# Side-chain replacements in a minibinder for a SnoaL-like enzyme

The binder covered a short helix and its two flanking loops, a surface rich in alanine, glycine and proline. That surface belongs to the target, a putative SnoaL-like aldol condensation-catalyzing enzyme from Actinomycetes.

Target sequence: MSTSTTTAHTTTAHTTTPDAGAGHDQAARNTEIVLRAMRELFVDKDLTALDRYWAEPYVQHSPQMPNGLDTLRAAVPGLQGFSWESQRTAAQGDLVFTHSIVTGWAPGPVVIVDVFRLEEGRIVEHWDVVQELTPQESTAHGNPMV

Starting 68-residue minibinder: SDGKLRILAVTKGGKALLMLVFPLKEMDRTYIRYVIRFLKIFYNFNKDELTPETKKNVRDSIKELESR

Folding the sequences together gives this model.
């Protein structure tokens, strides 16, 4: 394998040569948008970030939260000691996944996988999976949760 | 005594759903309305899973905000 990069792109049917990098560029841009959006809105508490990084209709799948950006406008300023530290990200198509340690959402630290769908550089849909952070010494394997 | 409204939402199974602190004297009326709307929606969606203490805390918080 003289160039390992050429074997990782197994799109199979190219009768024309579409820009194979366009999807990777979109995913990288969308990842950067999500990271900036989360910092500016939740960490910096700059509500104007909603106008720059989100769009309505905003579809929510977290089971305790309603749809729409008004829920973020209401809740974000009430968060205390909020921190969001992404440990790793992944992106494919219009989806961005973040695996993060979060404080200030609940009394104790949590690990959250967030999934964002973007349209035209704006966040329009959200899912999450939330797990309480278990200290490394209390894990069955002795490894940290993240 | 510190002028803050505190909400800790806990389920009957012991799961803490969210923790919010609102600095009452720094809230303008527009923001108060957003918070009331959010709390009513949150309460209505989660009330069967919330502890009685959480439900009282949320309802009392709404009443406090409505008085302003």
């Amino acid at each position: 394998m003289s160039t390992s990069t050429t074997t990782a792109h197994t799109t199979t049917a190219h009768t024309t040569t579409p820009d194979a990098g366009a999807g990777h560029d979109q995913a990288a841009r969308n990842t950067e948008i999500v990271l900036r959006a989360m910092r500016e809105l939740f960490v910096d508490k700059d509500l104007t970030a909603l106008d720059r990084y989100w769009a309505e209709p905003y579809v929510q799948h977290s089971p305790q939260m309603p749809n729409g950006l008004d829920t973020l406008r209401a809740a974000v300023p009430g968060l205390q000691g909020f921190s969001w530290e992404s440990q790793r990200t992944a992106a494919q198509g219009d989806l961005v996944f973040t695996h993060s340690i979060v404080t200030g959402w609940a009394p104790g630290p949590v690990v959250i996988v967030d999934v964002f769908r973007l349209e035209e550089g704006r966040i329009v849909e959200h899912w999450d999976v939330v797990q309480e952070l278990t200290p490394q010494e209390s894990t069955a394997h002795g490894n940290p949760m993240v | 005594s510190d002028g803050k409204l505190r909400i800790l939402a806990v389920t009957k199974g012991g799961k803490a759903l969210l923790m919010l602190v609102f600095p009452l004297k720094e809230m303008d009326r527009t923001y108060i309305r957003y918070v009331i709307r959010f709390l009513k929606i949150f309460y209505n969606f989660n009330k069967d899973e919330l502890t009685p203490e959480t439900k009282k805390n949320v309802r009392d918080s709404i009443k406090e905000l409505e008085s302003r």

All structures and binding outcomes here were computed rather than measured. Each trial was compared with the baseline, the best design so far, and its replacements were carried forward only if they improved on it.

## Trial 1: L20F

The model suggested that L20F lowered affinity. Leu20, on the binder's second strand, had rested against target Ala75, Gly78 and Leu79. Phenylalanine gave no reliable pose, perhaps because its ring was too bulky there.

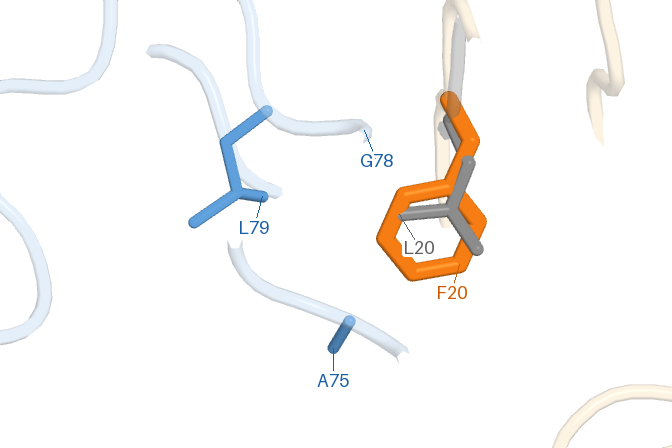
L20F beside target Ala75, Gly78 and Leu79, with the old side chain gray, the new one orange and target residues blue. Dashes in these pictures mark polar contacts in a single prediction; the discussion ignores those that don't recur across predictions.

## Trial 2: V35L

In this model, V35L appeared to make the design a poorer binder. Val35, on the binder's first helix, had only grazed target Ala74. The variant could not be placed confidently, and so faint a contact does not explain why.

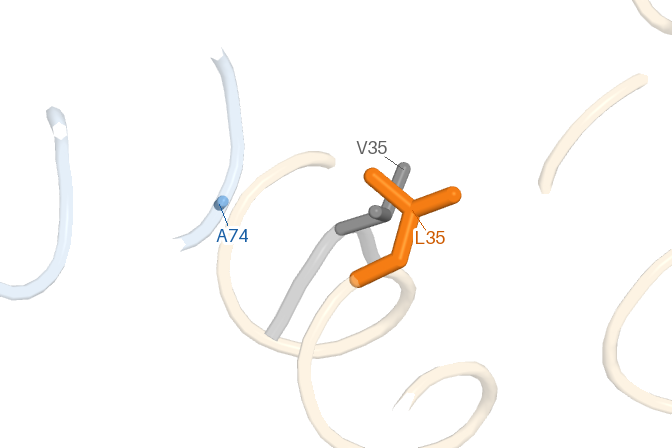
V35L beside target Ala74.

## Trial 3: L18D

L18D was predicted to be highly detrimental to binding. Leu18, on the binder's second strand, had lain against target Trp105. Aspartate left no dependable pose, plausibly because it put a charge against an aromatic surface.

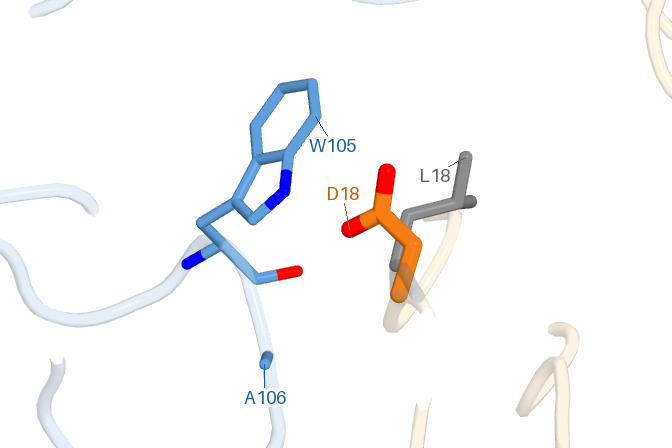
L18D laid onto the earlier pose, with target Trp105 and Ala106.

## Trial 4: F38Y

When F38Y was introduced, predicted binding declined. Phe38, on the binder's first helix, had nestled against target Met65, Thr71 and Ala74. With tyrosine the pose became uncertain; its hydroxyl may have lacked room or a hydrogen-bond partner.

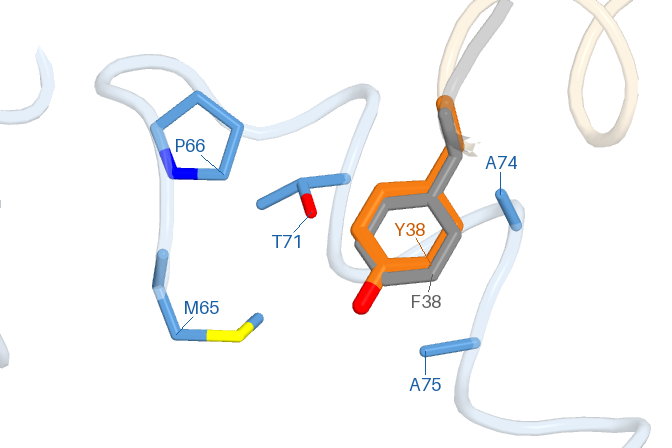
F38Y among target Met65, Pro66, Thr71, Ala74 and Ala75.

## Trial 5: L20N

Relative to the baseline, L20N strongly disfavored complex formation in the model. Leucine's contacts with target Ala75, Gly78 and Leu79 gave way to an unreliable pose. Burying a polar amide among those nonpolar residues was probably costly.

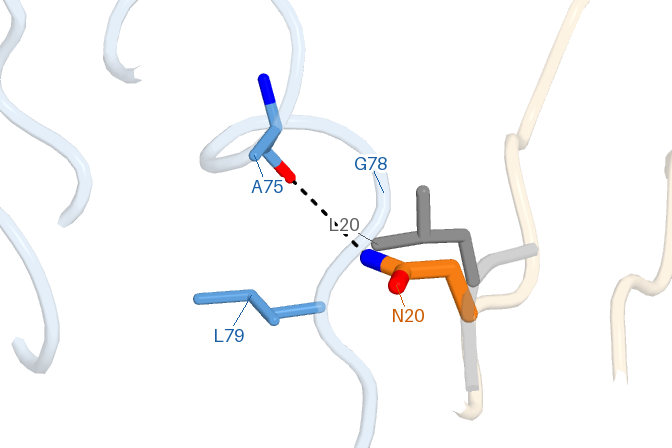
L20N beside target Ala75, Gly78 and Leu79.

## Trial 6: F22Y and I41W

Following F22Y and I41W, the target was expected to be bound better, and both entered the baseline. On the binder's second strand, Phe22 had touched target Gly78. Tyr22 kept that contact, reached Pro77 and hydrogen-bonded to the Ala74 backbone. On the first helix, binder Trp41 covered target Pro66, as isoleucine had.

Elsewhere, binder Tyr31 shifted onto target Leu47, binder Leu8 left target Pro107, and binder Leu17 lost its contacts with target Gln64 and Trp105. The new hydrogen bond or tryptophan's broad ring could have helped, but neither replacement was tried alone.

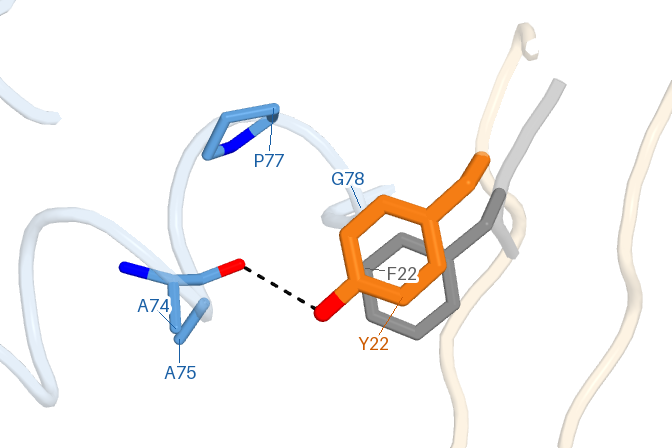
F22Y beside target Ala74, Ala75, Pro77 and Gly78.

## Trial 7: Y31L

The model suggested that Y31L raised affinity greatly, and it was kept. On the binder's first helix, Tyr31 had leaned on target Leu47, whereas Leu31 met Pro77. Binder Leu20 also gained contact with target Ala75. The smaller side chain may have let the binder settle against the target's helix.

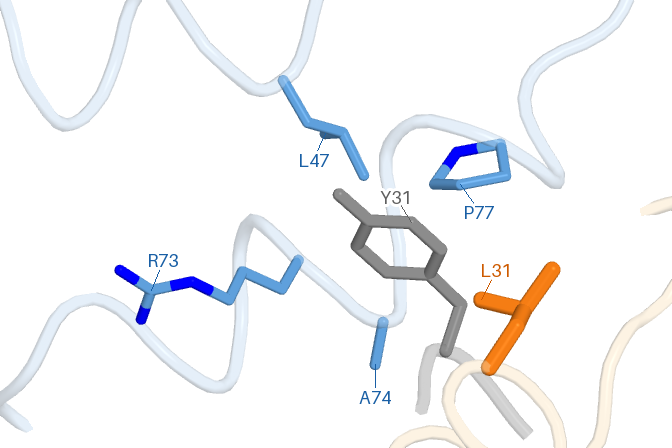
Y31L among target Leu47, Arg73, Ala74 and Pro77.

## Trial 8: F38D

In this model, F38D left the design far worse at binding. Binder Phe38 had covered target Thr71 and Ala74, and no convincing pose survived its replacement. Aspartate removed a large nonpolar surface and may have been repelled by target Asp70.

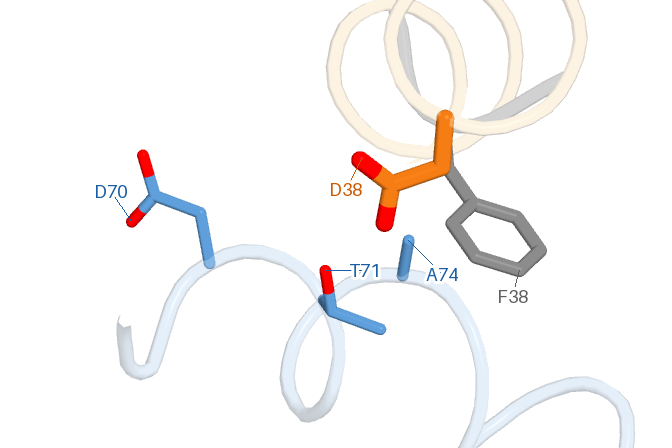
F38D laid onto the earlier pose, with target Asp70, Thr71 and Ala74.

## Trial 9: R37K

R37K appeared beneficial to predicted binding and joined the baseline. From the binder's first helix, arginine and lysine each formed a salt bridge with target Asp70. Both suit an acidic partner, and the contacts do not explain lysine's advantage.

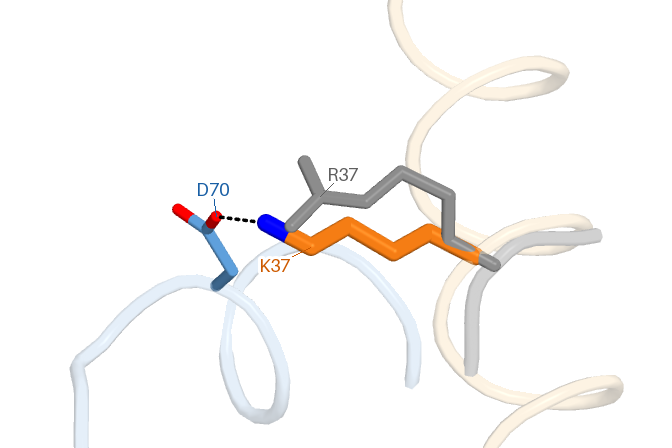
R37K beside target Asp70.

## Trial 10: M19P and N46D

When M19P and N46D were introduced, computed binding declined. Met19, on the binder's second strand, had spanned target Gly104, Ala106 and Pro107. Proline reached only Ala106, although binder Leu18 gained contact with target Trp105. On the binder's first helix, Asn46 had brushed target Gln64, while aspartate made no lasting contact. This trial alone could not separate the two effects.

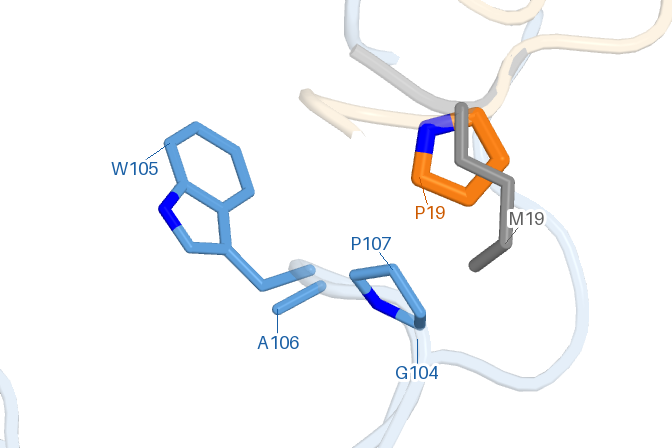
M19P beside target Gly104, Trp105, Ala106 and Pro107.

## Trial 11: L31F

Relative to the baseline, L31F was predicted to disfavor complex formation strongly. Phenylalanine kept leucine's contact with target Pro77 and added Ala74, but binder Val21 lost its backbone hydrogen bond to target Gln80. As tyrosine had also trailed leucine, a ring here may have pushed the interface out of alignment.

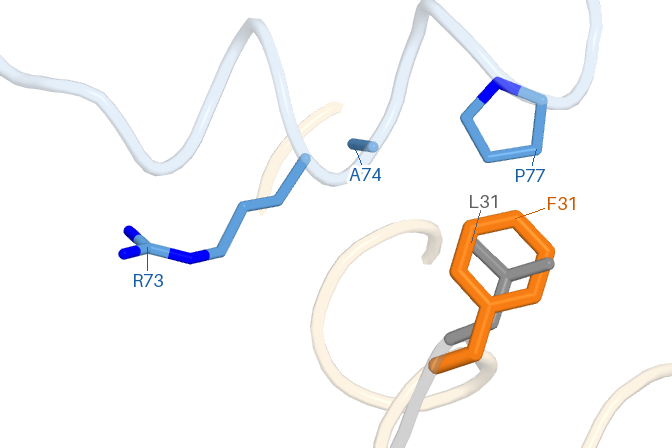
L31F beside target Arg73, Ala74 and Pro77.

## Trial 12: K15R and W41F

Following K15R and W41F, the target was expected to be bound about as well, so neither was kept. In a binder loop, Lys15 had made no steady contact, and arginine only skimmed target Gln64. Binder Trp41 had covered target Met65 and Pro66, while phenylalanine retained only Pro66.

Binder Leu17 and Met19 gained backbone hydrogen bonds to target Trp105, binder Leu8 regained target Pro107, and binder Leu20 lost target Leu79. These changes may have cancelled out.

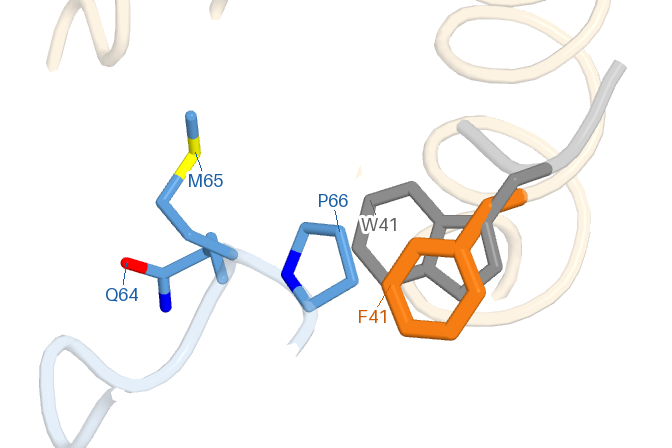
W41F beside target Gln64, Met65 and Pro66.

## Trial 13: F45Y

The model suggested that F45Y lowered affinity. Phe45, on the binder's first helix, had lightly touched target Pro63, and tyrosine grazed both Pro63 and Gln64. These marginal contacts leave the decline unexplained.

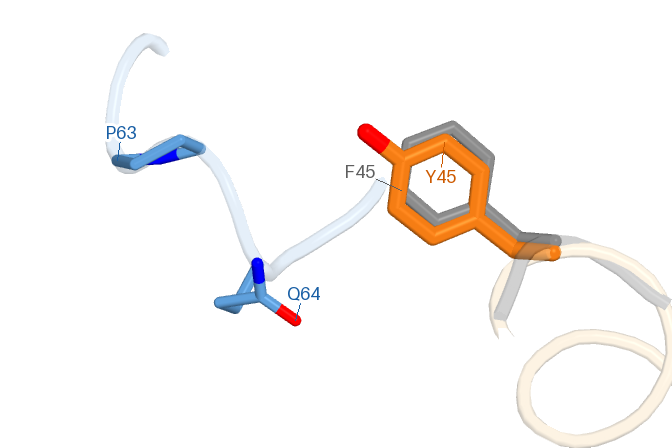
F45Y beside target Pro63 and Gln64.

## Trial 14: L20A

In this model, L20A left binding about the same, and leucine stayed. Alanine kept target Gly78 but gave up Ala75 and Leu79. Binder Leu31 gained target Leu47, while binder Leu17, Val21 and Tyr34 lost interactions with target Gln64, Gln80 and Ala74, respectively. The position seemed to tolerate shrinking better than added bulk or polarity.

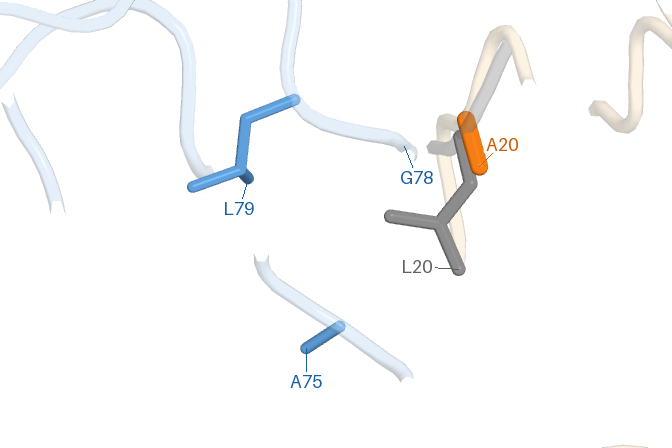
L20A beside target Ala75, Gly78 and Leu79.

## Trial 15: Y22D

Y22D appeared severely detrimental to modelled binding. Binder Tyr22 had hydrogen-bonded to the target's Ala74 backbone and covered Pro77 and Gly78. Aspartate yielded no trustworthy pose, and was probably too short and too charged to do either job.

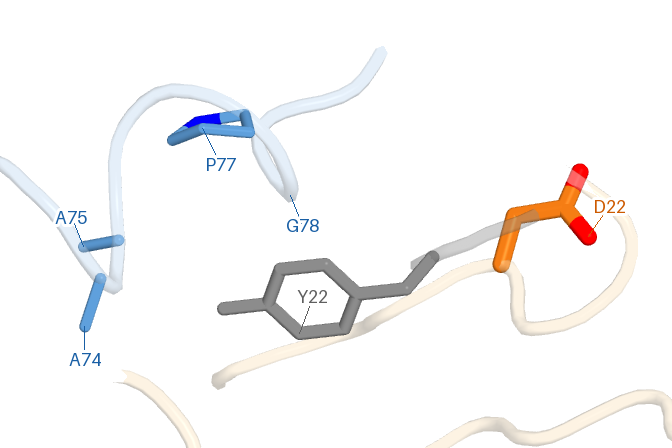
Y22D laid onto the earlier pose, with target Ala74, Ala75, Pro77 and Gly78.

## Trial 16: Y34F

When Y34F was introduced, predicted binding fell. From the binder's first helix, both rings lay against target Asp70, Arg73 and Ala74. Tyrosine's hydroxyl may suit those charged neighbors, though the contacts showed no difference.

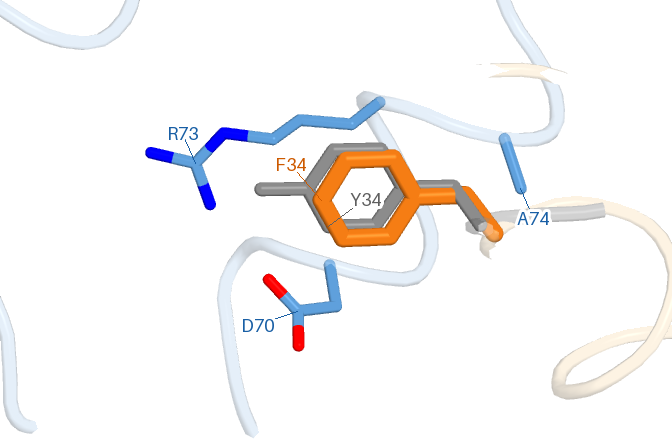
Y34F beside target Asp70, Arg73 and Ala74.

## Trial 17: M19P and I36L

Together, M19P and I36L seemed to leave modelled complex formation unaffected, and neither was kept. Binder Pro19 again touched only target Ala106, and binder position 36, on the first helix, made no steady target contact either way. Binder Leu18 gained target Trp105, while binder Leu17 lost target Gln64. Proline's tolerance here points to N46D as the likelier cause of the decline in trial 10, unless I36L compensated.

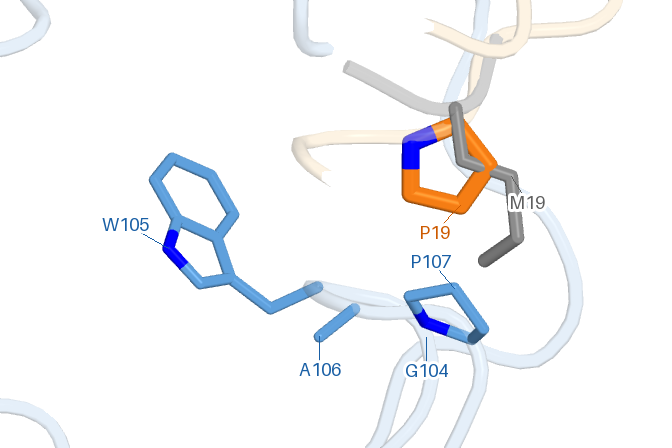
M19P beside target Gly104, Trp105, Ala106 and Pro107.

## Trial 18: A16V

Following A16V, the target was expected to be bound better, and the replacement was kept. In this binder loop, alanine and valine both rested on target Pro107. Valine's branched side chain may have covered the proline ring more fully.

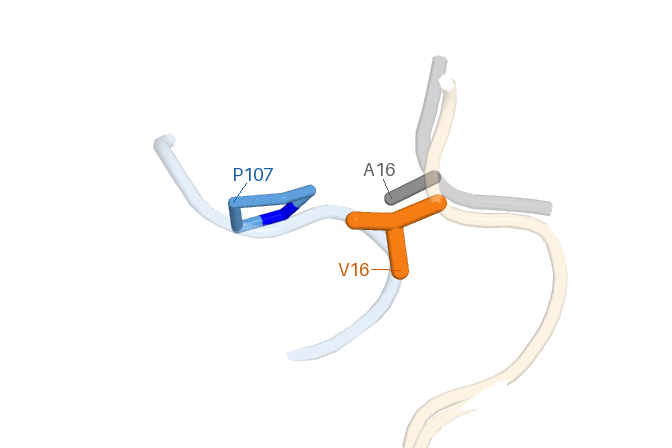
A16V beside target Pro107.

## The resulting design

The best design carried A16V, F22Y, Y31L, R37K and I41W. Its interface was confidently modelled, and it was predicted to bind far better than the start.

Final sequence: SDGKLRILAVTKGGKVLLMLVYPLKEMDRTLIRYVIKFLKWFYNFNKDELTPETKKNVRDSIKELESR

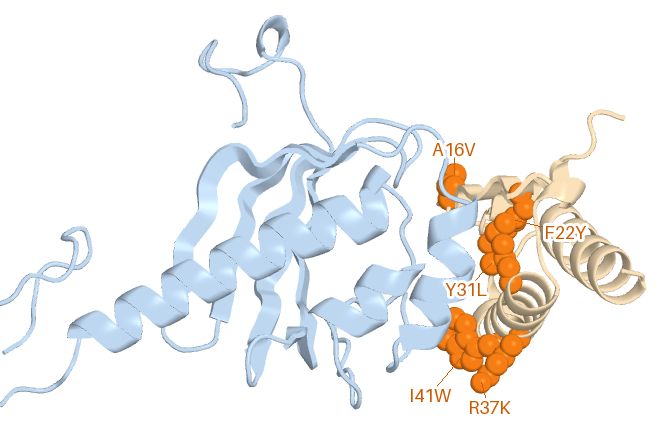
The final complex, with the target pale blue, the binder pale orange and side chains that differ from the start as orange spheres.

## What this target wants from a binder

Along the binder's second strand, the predictions favored nonpolar side chains supported by hydrogen bonds: leucine at 18, leucine or alanine at 20, the Val21 backbone bonded to target Gly78 and Gln80, and Tyr22 bonded to target Ala74. In the preceding loop, valine at 16 suited target Pro107.

On the binder's first helix, they favored Leu31 against target Pro77, Tyr34 across target Asp70, Arg73 and Ala74, Lys37 paired with target Asp70, and Phe38 over target Thr71 and Ala74. An aromatic ring at 41 was compatible with target Pro66, though never tested alone.

The predictions disfavored aspartate at binder positions 18, 22 and 38, asparagine at 20 and aromatic rings at 31 most strongly. They also argued against extra bulk at 20 or 35, adding a hydroxyl at 38 or 45, and removing the one at 34.